Side-chain changes in a minibinder against a DUF2493 protein

The target was a DUF2493 domain-containing protein from Ferrimicrobium.

Target sequence: MRVIVCGGRDYRNSDVIRERLTQLQAVEPMAVIVHGAAPGADLLAGHIAGTLGYRVEAYPADWARHGKAAGPIRNHEMFDAGADLVIAFPGGRGAQDMINRAEKAGVRVERIEPKPTETETGQRCE

Starting binder sequence: SVEEVLERIRRRPPRSIEERAEILERLRSTDEAIEVIMRAFPDMPVEAGRQLFAYAASKEAKSLEELEEAMREADEFAERLERLAEERERARRQ

Predicted starting complex, target first:
Amino acid sequence: MRVIVCGGRDYRNSDVIRERLTQLQAVEPMAVIVHGAAPGADLLAGHIAGTLGYRVEAYPADWARHGKAAGPIRNHEMFDAGADLVIAFPGGRGAQDMINRAEKAGVRVERIEPKPTETETGQRCE
Amino acid sequence: SVEEVLERIRRRPPRSIEERAEILERLRSTDEAIEVIMRAFPDMPVEAGRQLFAYAASKEAKSLEELEEAMREADEFAERLERLAEERERARRQ
Repeated sequence: MRVIVCGGRDYRNSDVIRERLTQLQAVEPMAVIVHGAAPGADLLAGHIAGTLGYRVEAYPADWARHGKAAGPIRNHEMFDAGADLVIAFPGGRGAQDMINRAEKAGVRVERIEPKPTETETGQRCE
Repeated sequence: SVEEVLERIRRRPPRSIEERAEILERLRSTDEAIEVIMRAFPDMPVEAGRQLFAYAASKEAKSLEELEEAMREADEFAERLERLAEERERARRQ
């Protein structure tokens, strides 16, 4: 099972990421966690998944080859490699692109809601 | 030193994102990383520099706390790189 994780570049709620990946591991212990190596949700999820024992695949965007199109091209590559589930953490234009791709392909998307206790101190979430 | 890294890049240009990240991993100073990027990769967008810096640092992080710090450093790096890129652009228009 291949699970794409995405989210905002300023997303920092590692407890939420760990909780969700721990829950996933209980039902899909052989899942591969796939992410785009962006700051925020991607890199946090990759690190947490690694500490939990998941196989992790990183897809960094190649700006030298593709310029401004690097993010969307990287997302296309991630999705073409296979996706059985997309877990989207809050935020980010790249997360919305991945959500759109999954919806068009009929792949299940799980959107993670921001925690209600995360207040207007969003200086750390933007 | 920055000059040694730049000479190495000239002798053997990095051919992949992984090779570029490895170059940044060996530069622990933000000032050095900015200078290398500005001189060796002058056409790299600021956002690409932030992603590359954060990715390189993430490979060395041994804890979640270290990764979070690396991401804060990447944000500071990007802000400084953006200011320098804007100053360079203004100078060219004059």

All structures and outcomes described here were computed, and none was measured.

The first mutant combined E18I and L67E, and the predicted consequence for complex formation was a large loss. The binder's Leu67 had packed against the target's Leu44 and His47, while its Glu18 only grazed the target's Pro60. No reliable model of the new complex emerged, so neither change could be singled out, and both were dropped.

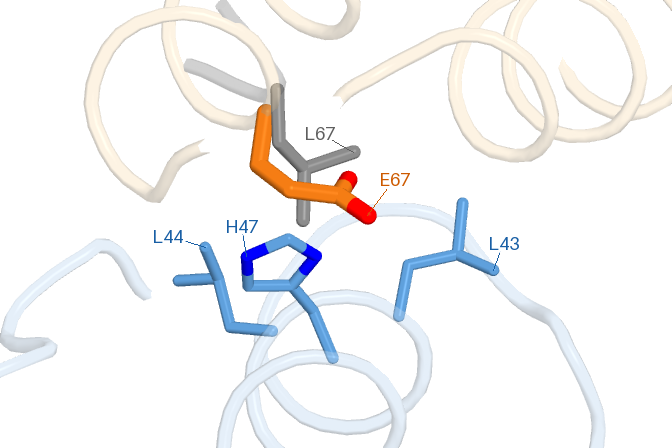
L67E beside Leu43, Leu44 and His47, with the old side chain in gray, the new one in orange and target residues in blue. Only one of the repeated predictions is pictured each time, with dashes for its possible hydrogen bonds; the text follows the consensus of the predictions, so the two can differ.

Relative to the best design so far, E69R, M71L and A91L seemed to favor complex formation in the models, and all were kept. Leu71, in binder helix 5, lay against the target's Arg12, Pro39 and Leu44, just as methionine had. The less flexible leucine may have suited this largely nonpolar patch, but binder positions 69 and 91 made no lasting target contact, and the source of the gain remained unclear.

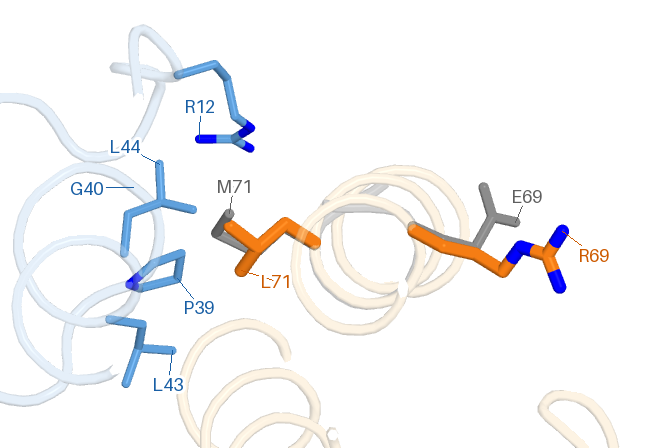
M71L and E69R, shown with target residues Arg12, Pro39, Leu43 and Leu44.

With I17V and A85M in place, the target was predicted to be engaged better, and both were carried forward. In binder helix 2, Ile17 had rested on the target's Pro60, and the smaller valine touched Asp62 as well. This suggested a closer fit, although Met85, without a steady target contact, could also have contributed.

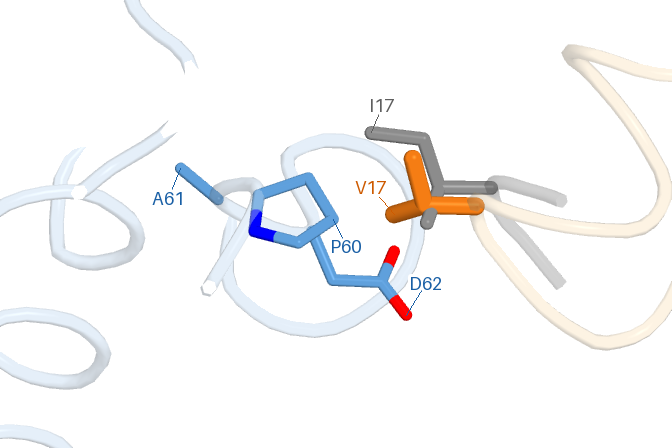
I17V beside target residues Pro60, Ala61 and Asp62.

Against the target, the E47V, R50W and Q51A mutant was predicted to perform far worse than the best design so far. These changes in binder helix 4 removed the salt bridges from Glu47 to the target's Arg9 and from Arg50 to its Asp10. Ala51 scarcely reached the target's Pro39, where glutamine had packed. New contacts, of Val47 with the target's Trp63 and Trp50 with its Arg9, apparently did not compensate.

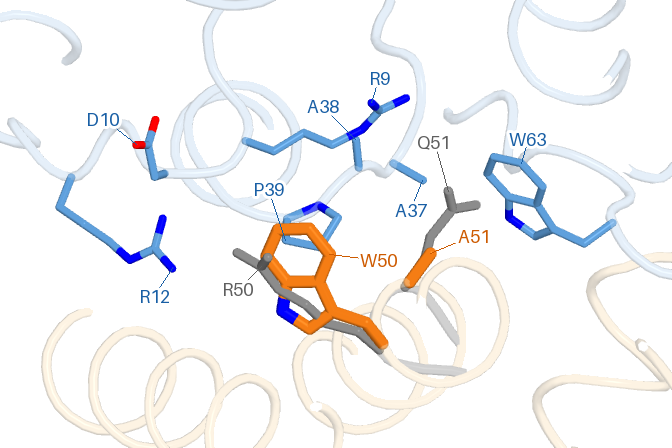
Q51A and R50W near target residues Arg9, Asp10, Pro39 and Trp63.

Next came D75E and A78E, with which predicted binding held about level. The binder's Glu75, like the aspartate before it, paired with the target's Arg12 while lying near the like-charged Asp10. Glu78 found no steady partner, and the binder's Glu47 lost its salt bridge to the target's Arg9. The pair was not adopted.

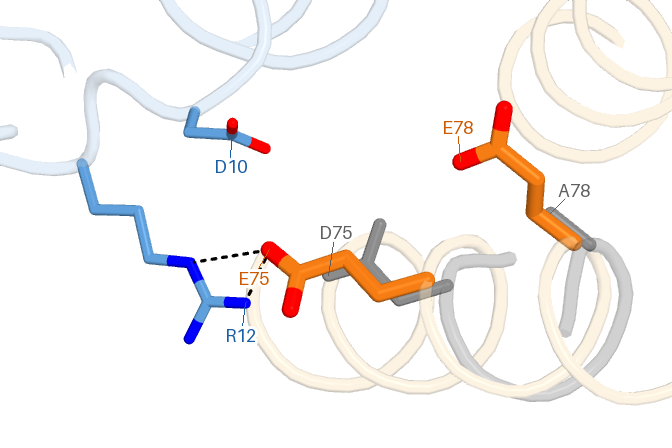
D75E and A78E with target residues Asp10 and Arg12.

For Q51W, S58M and L71M, the computed consequence was a large loss, with no dependable binding pose. The binder's Gln51 had packed on the target's Pro39, and its Ser58 on Leu43. Since Met71 had been accommodated in the starting design, crowding by the larger residues at 51 or 58 was the likelier explanation.

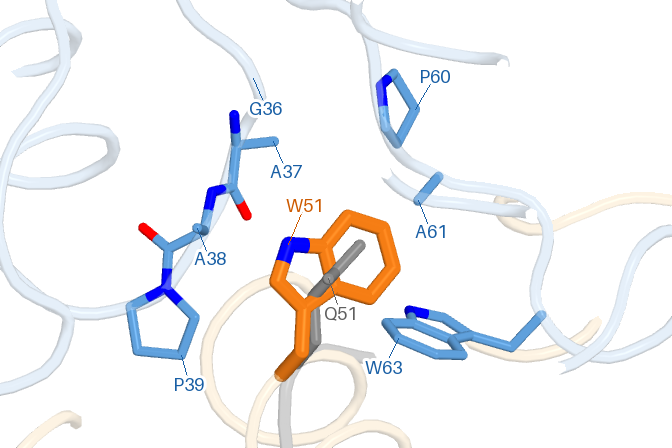
Q51W among target residues Ala37, Pro39, Pro60 and Trp63.

Compared with the best design so far, V17Y, L64R and L67I appeared to disfavor the modelled complex. The binder's Leu64 had nestled against the target's Ser14, His47 and Ile48, with a backbone hydrogen bond to His47. Arginine traded all this for a salt bridge to the target's Asp15, plausibly a poor exchange. Ile67 kept the leucine's partners, while Tyr17 added a contact with the target's Ala61 and the binder's Tyr55 lost its contact with Pro60.

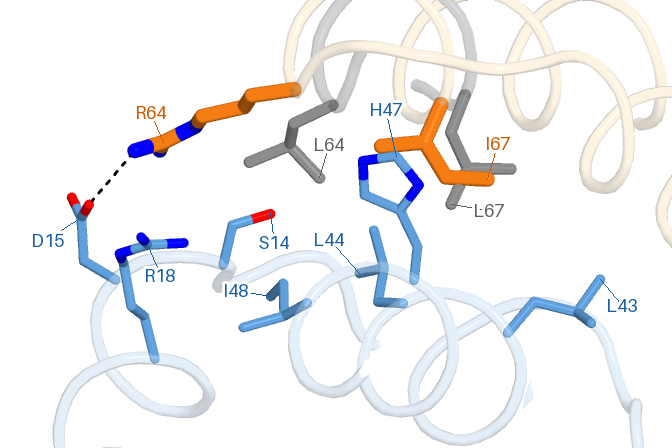
L64R and L67I near target residues Ser14, Asp15, Leu44, His47 and Ile48.

With V46P, D75E and A78E together, the target was predicted to be engaged better, and all three were kept. Glu75 still paired with the target's Arg12, and Glu78 now bridged to its Arg9 in place of the binder's Glu47. The two glutamates alone had made little difference, so V46P was what tipped the balance here. Pro46 had no steady target contact, but proline suits the first turn of a helix and may have steadied the start of binder helix 4.

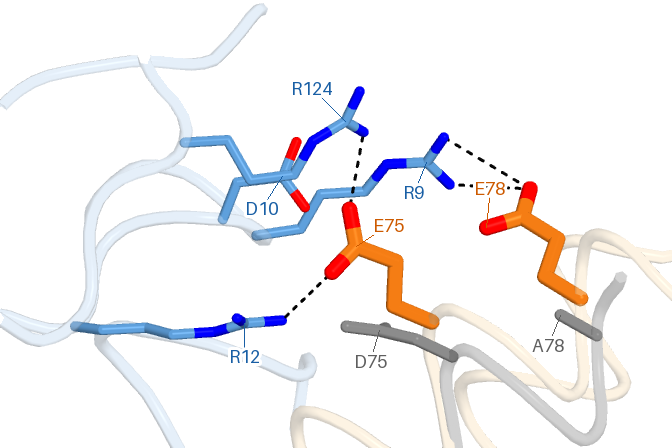
D75E and A78E with target residues Arg9, Asp10 and Arg12.

The A54R and L64V mutant fared far worse in prediction than the best design so far, and gave no trustworthy pose. The binder's small Ala54 had sat against the target's Pro39, where arginine may not have fitted. Valine at 64 might also have been too short to match leucine's packing on the target's Ser14, His47 and Ile48.

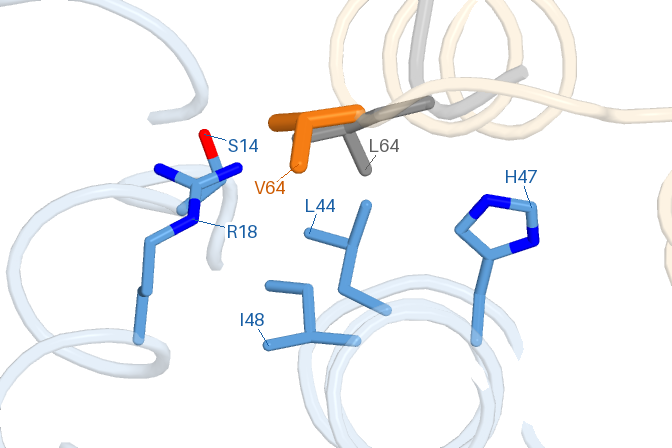
L64V laid onto the earlier design's pose, near target residues Ser14, His47 and Ile48.

When E47S, Q51E and E75D were tried, predicted binding held roughly steady, and they were not adopted. Glu51 stayed on the target's Pro39, giving up glutamine's hydrogen bond to the Ala61 backbone and forming a salt bridge with Arg9. The binder's Glu78 lost its own bridge to that arginine, so one pairing may simply have replaced another. Asp75 still paired with the target's Arg12, and Ser47 made no lasting contact.

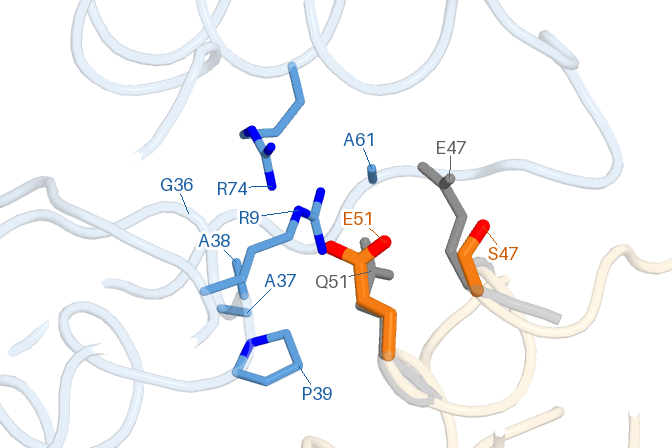
Q51E and E47S near target residues Arg9, Pro39 and Ala61.

Q51E with L67E made little predicted difference to complex formation and was set aside. Glu51 again paired with the target's Arg9, while Glu67 kept contact with its His47 but not Leu44. Glutamate at 67 was therefore tolerable here. The first mutant's large loss may have come from E18I, or the bridge from Glu51 and other differences may now have offset a cost.

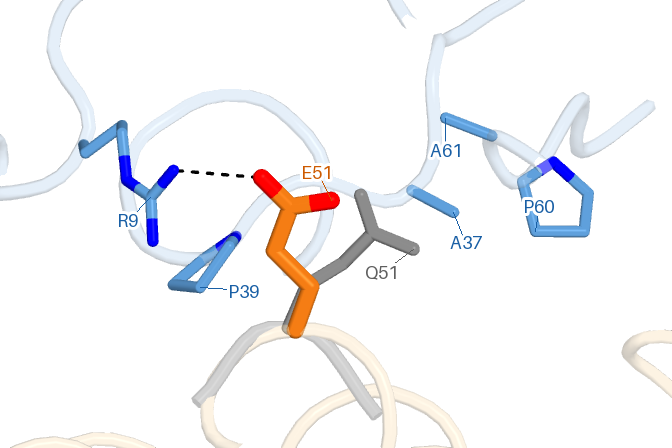
Q51E beside target residues Arg9, Pro39 and Ala61.

Relative to the best design so far, E47D and L67M seemed to leave modelled complex formation about the same, and neither was kept. Asp47, like the glutamate, only brushed the target's Arg9. Met67 remained on the target's His47 and shifted from Leu44 to Leu43, apparently exchanging one hydrophobic contact for a comparable one.

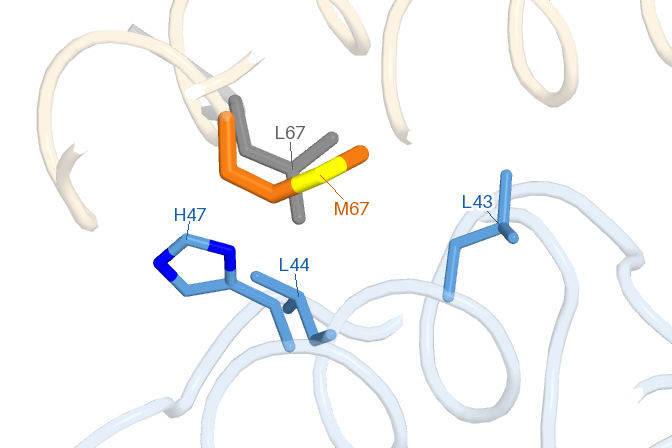
L67M with target residues Leu43, Leu44 and His47.

With E47R, L67G and L71Y in place, predicted engagement of the target was far worse. Arg47 put a positive charge beside the target's Arg9, and Gly67, lacking a side chain, lost the packing on its Leu44 and His47. Tyr71 hydrogen-bonded to the target's Leu43 backbone but left Pro39. Charge repulsion, lost packing and glycine's tendency to loosen a helix could each have contributed.

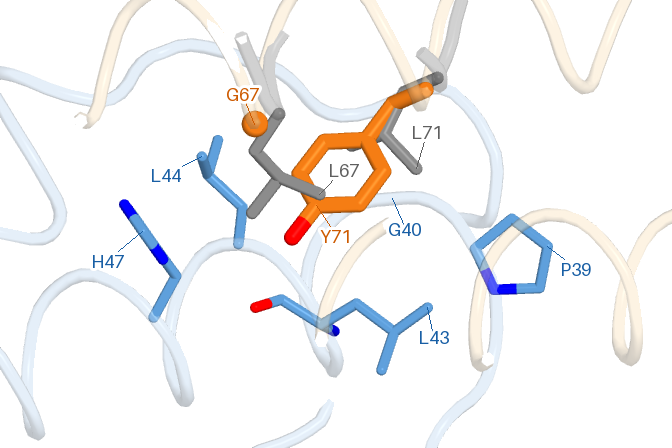
L71Y and L67G near target residues Pro39, Leu43, Leu44 and His47.

Against the target, the M44F, S58G and L71I mutant was computed to perform far worse than the best design so far. Met44, in a binder loop, had packed on the target's Trp63, whereas phenylalanine merely grazed Ala64. Gly58 lost serine's contact with the target's Leu43, and Ile71 held Leu44 but not Pro39. Packing thus thinned at every changed site, which probably explained the loss.

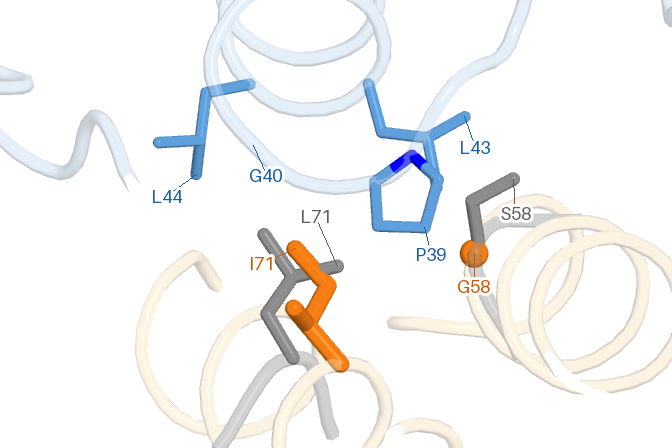
L71I and S58G near target residues Pro39, Leu43 and Leu44.

Then came E47P, E75D and E78Y, with which predicted binding worsened. Asp75 preserved the pairing with the target's Arg12, but Tyr78 could not form the salt bridge to Arg9, and the binder's Met44 came away from the target's Trp63. Both Asp75 and the loss of that bridge had been tolerated before, so a local distortion from Pro47, which made no steady target contact, was another possibility.

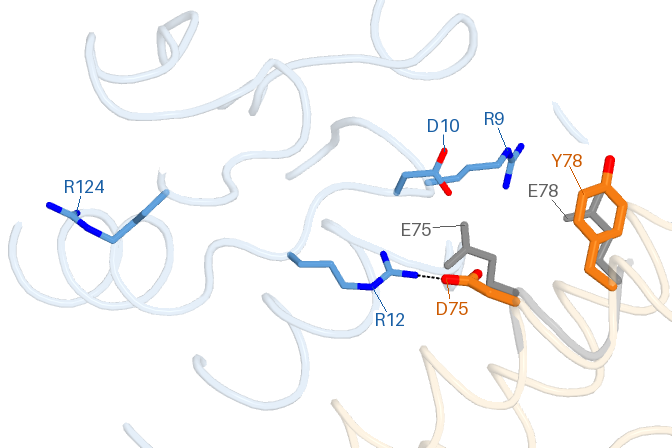
E75D and E78Y with target residues Arg9, Asp10 and Arg12.

The predicted consequence of M44R, A54L and E78A was a large loss, and the binder could not be placed reliably. The original side chains had met the target's Trp63, Pro39 and Arg9, respectively. This was a second enlargement of the binder's Ala54 to accompany a lost pose, suggesting little room there, though neither was tested alone.

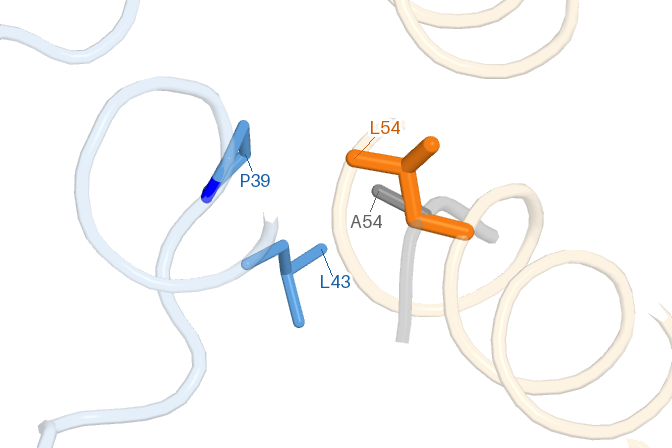
A54L beside target residues Pro39 and Leu43.

Compared with the best design so far, R50K and E75L appeared to disfavor the computed complex. The binder's Arg50, despite nearby positive charges, had hydrogen-bonded to the target's Arg9 backbone and formed a salt bridge with Asp10. Lysine, with fewer hydrogen-bond donors, kept only the packing on Pro39. Leu75 hardly reached the target's Arg12, and the binder's Glu78 lost its bridge to Arg9, so the polar network seemed to have come apart.

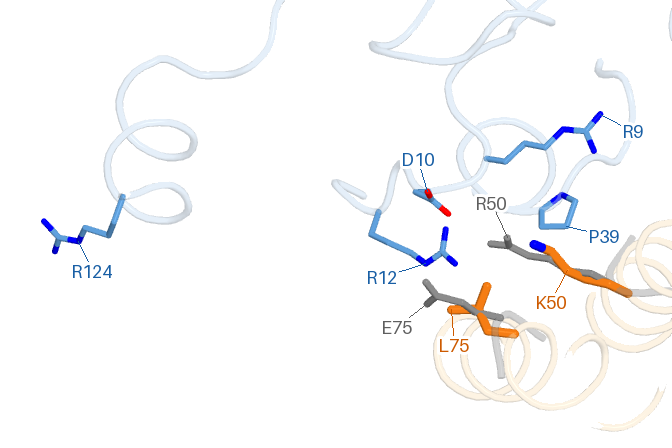
R50K and E75L near target residues Arg9, Asp10, Arg12 and Pro39.

With D43N, K62E and E75K in place, the target was predicted to be engaged about as well as before, and the changes were not kept. Binder loop positions 43 and 62 touched the target faintly at most. Lys75 paired with the target's Asp10 instead of Arg12, suggesting that these neighboring opposite charges could accept a partner of either sign.

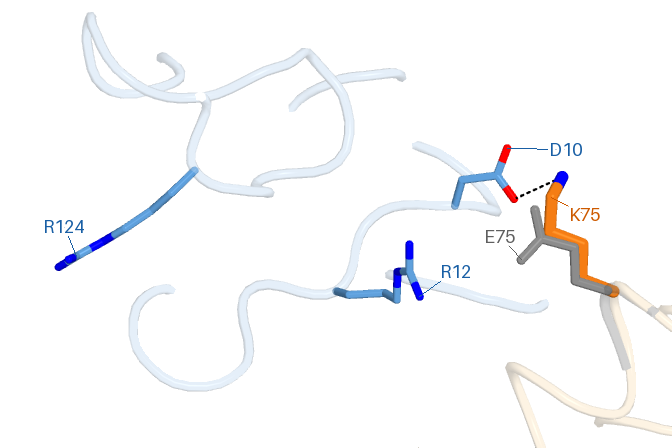
E75K with target residues Asp10 and Arg12.

The best design overall carried I17V, V46P, E69R, M71L, D75E, A78E, A85M and A91L. It was predicted to bind far better than the starting design, with a confidently modelled interface.

Final binder sequence: SVEEVLERIRRRPPRSVEERAEILERLRSTDEAIEVIMRAFPDMPPEAGRQLFAYAASKEAKSLEELERALREAEEFEERLERLMEERERLRRQ

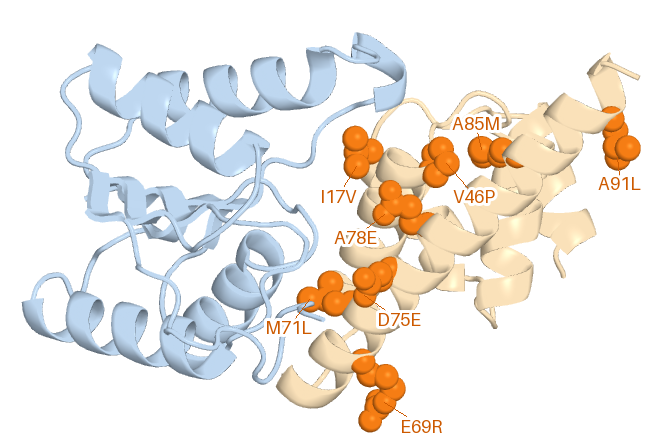
The whole final complex, with the target in pale blue, the binder in pale orange and side chains that differ from the start as orange spheres.

The predictions favored a binder that covered the target's Pro39, Leu43, Leu44, His47 and Ile48 with closely fitting side chains: leucine at binder positions 64 and 71, small Ala54 and Ser58, and glutamine or glutamate at 51. Position 67 was more forgiving, accepting methionine or, alongside Glu51, glutamate. The binder's Met44, Pro45 and Ala48 covered the target's Trp63, and its Val17 and Tyr55 met Pro60, with Pro46 favored at the start of helix 4.

Among the polar contacts, the binder's Arg20 paired with the target's Asp62, and its Glu68 hydrogen-bonded to Ser14. At the target's Arg9, Asp10 and Arg12, the models favored arginine at binder position 50, a charge of either sign at 75, and glutamate at 78 or 51. They disfavored mutants with added bulk at 51, 54 or 58, glycine at 58 or 67, or replacements for Met44, Arg50 or Leu64, although these changes were only ever tested in combination with others.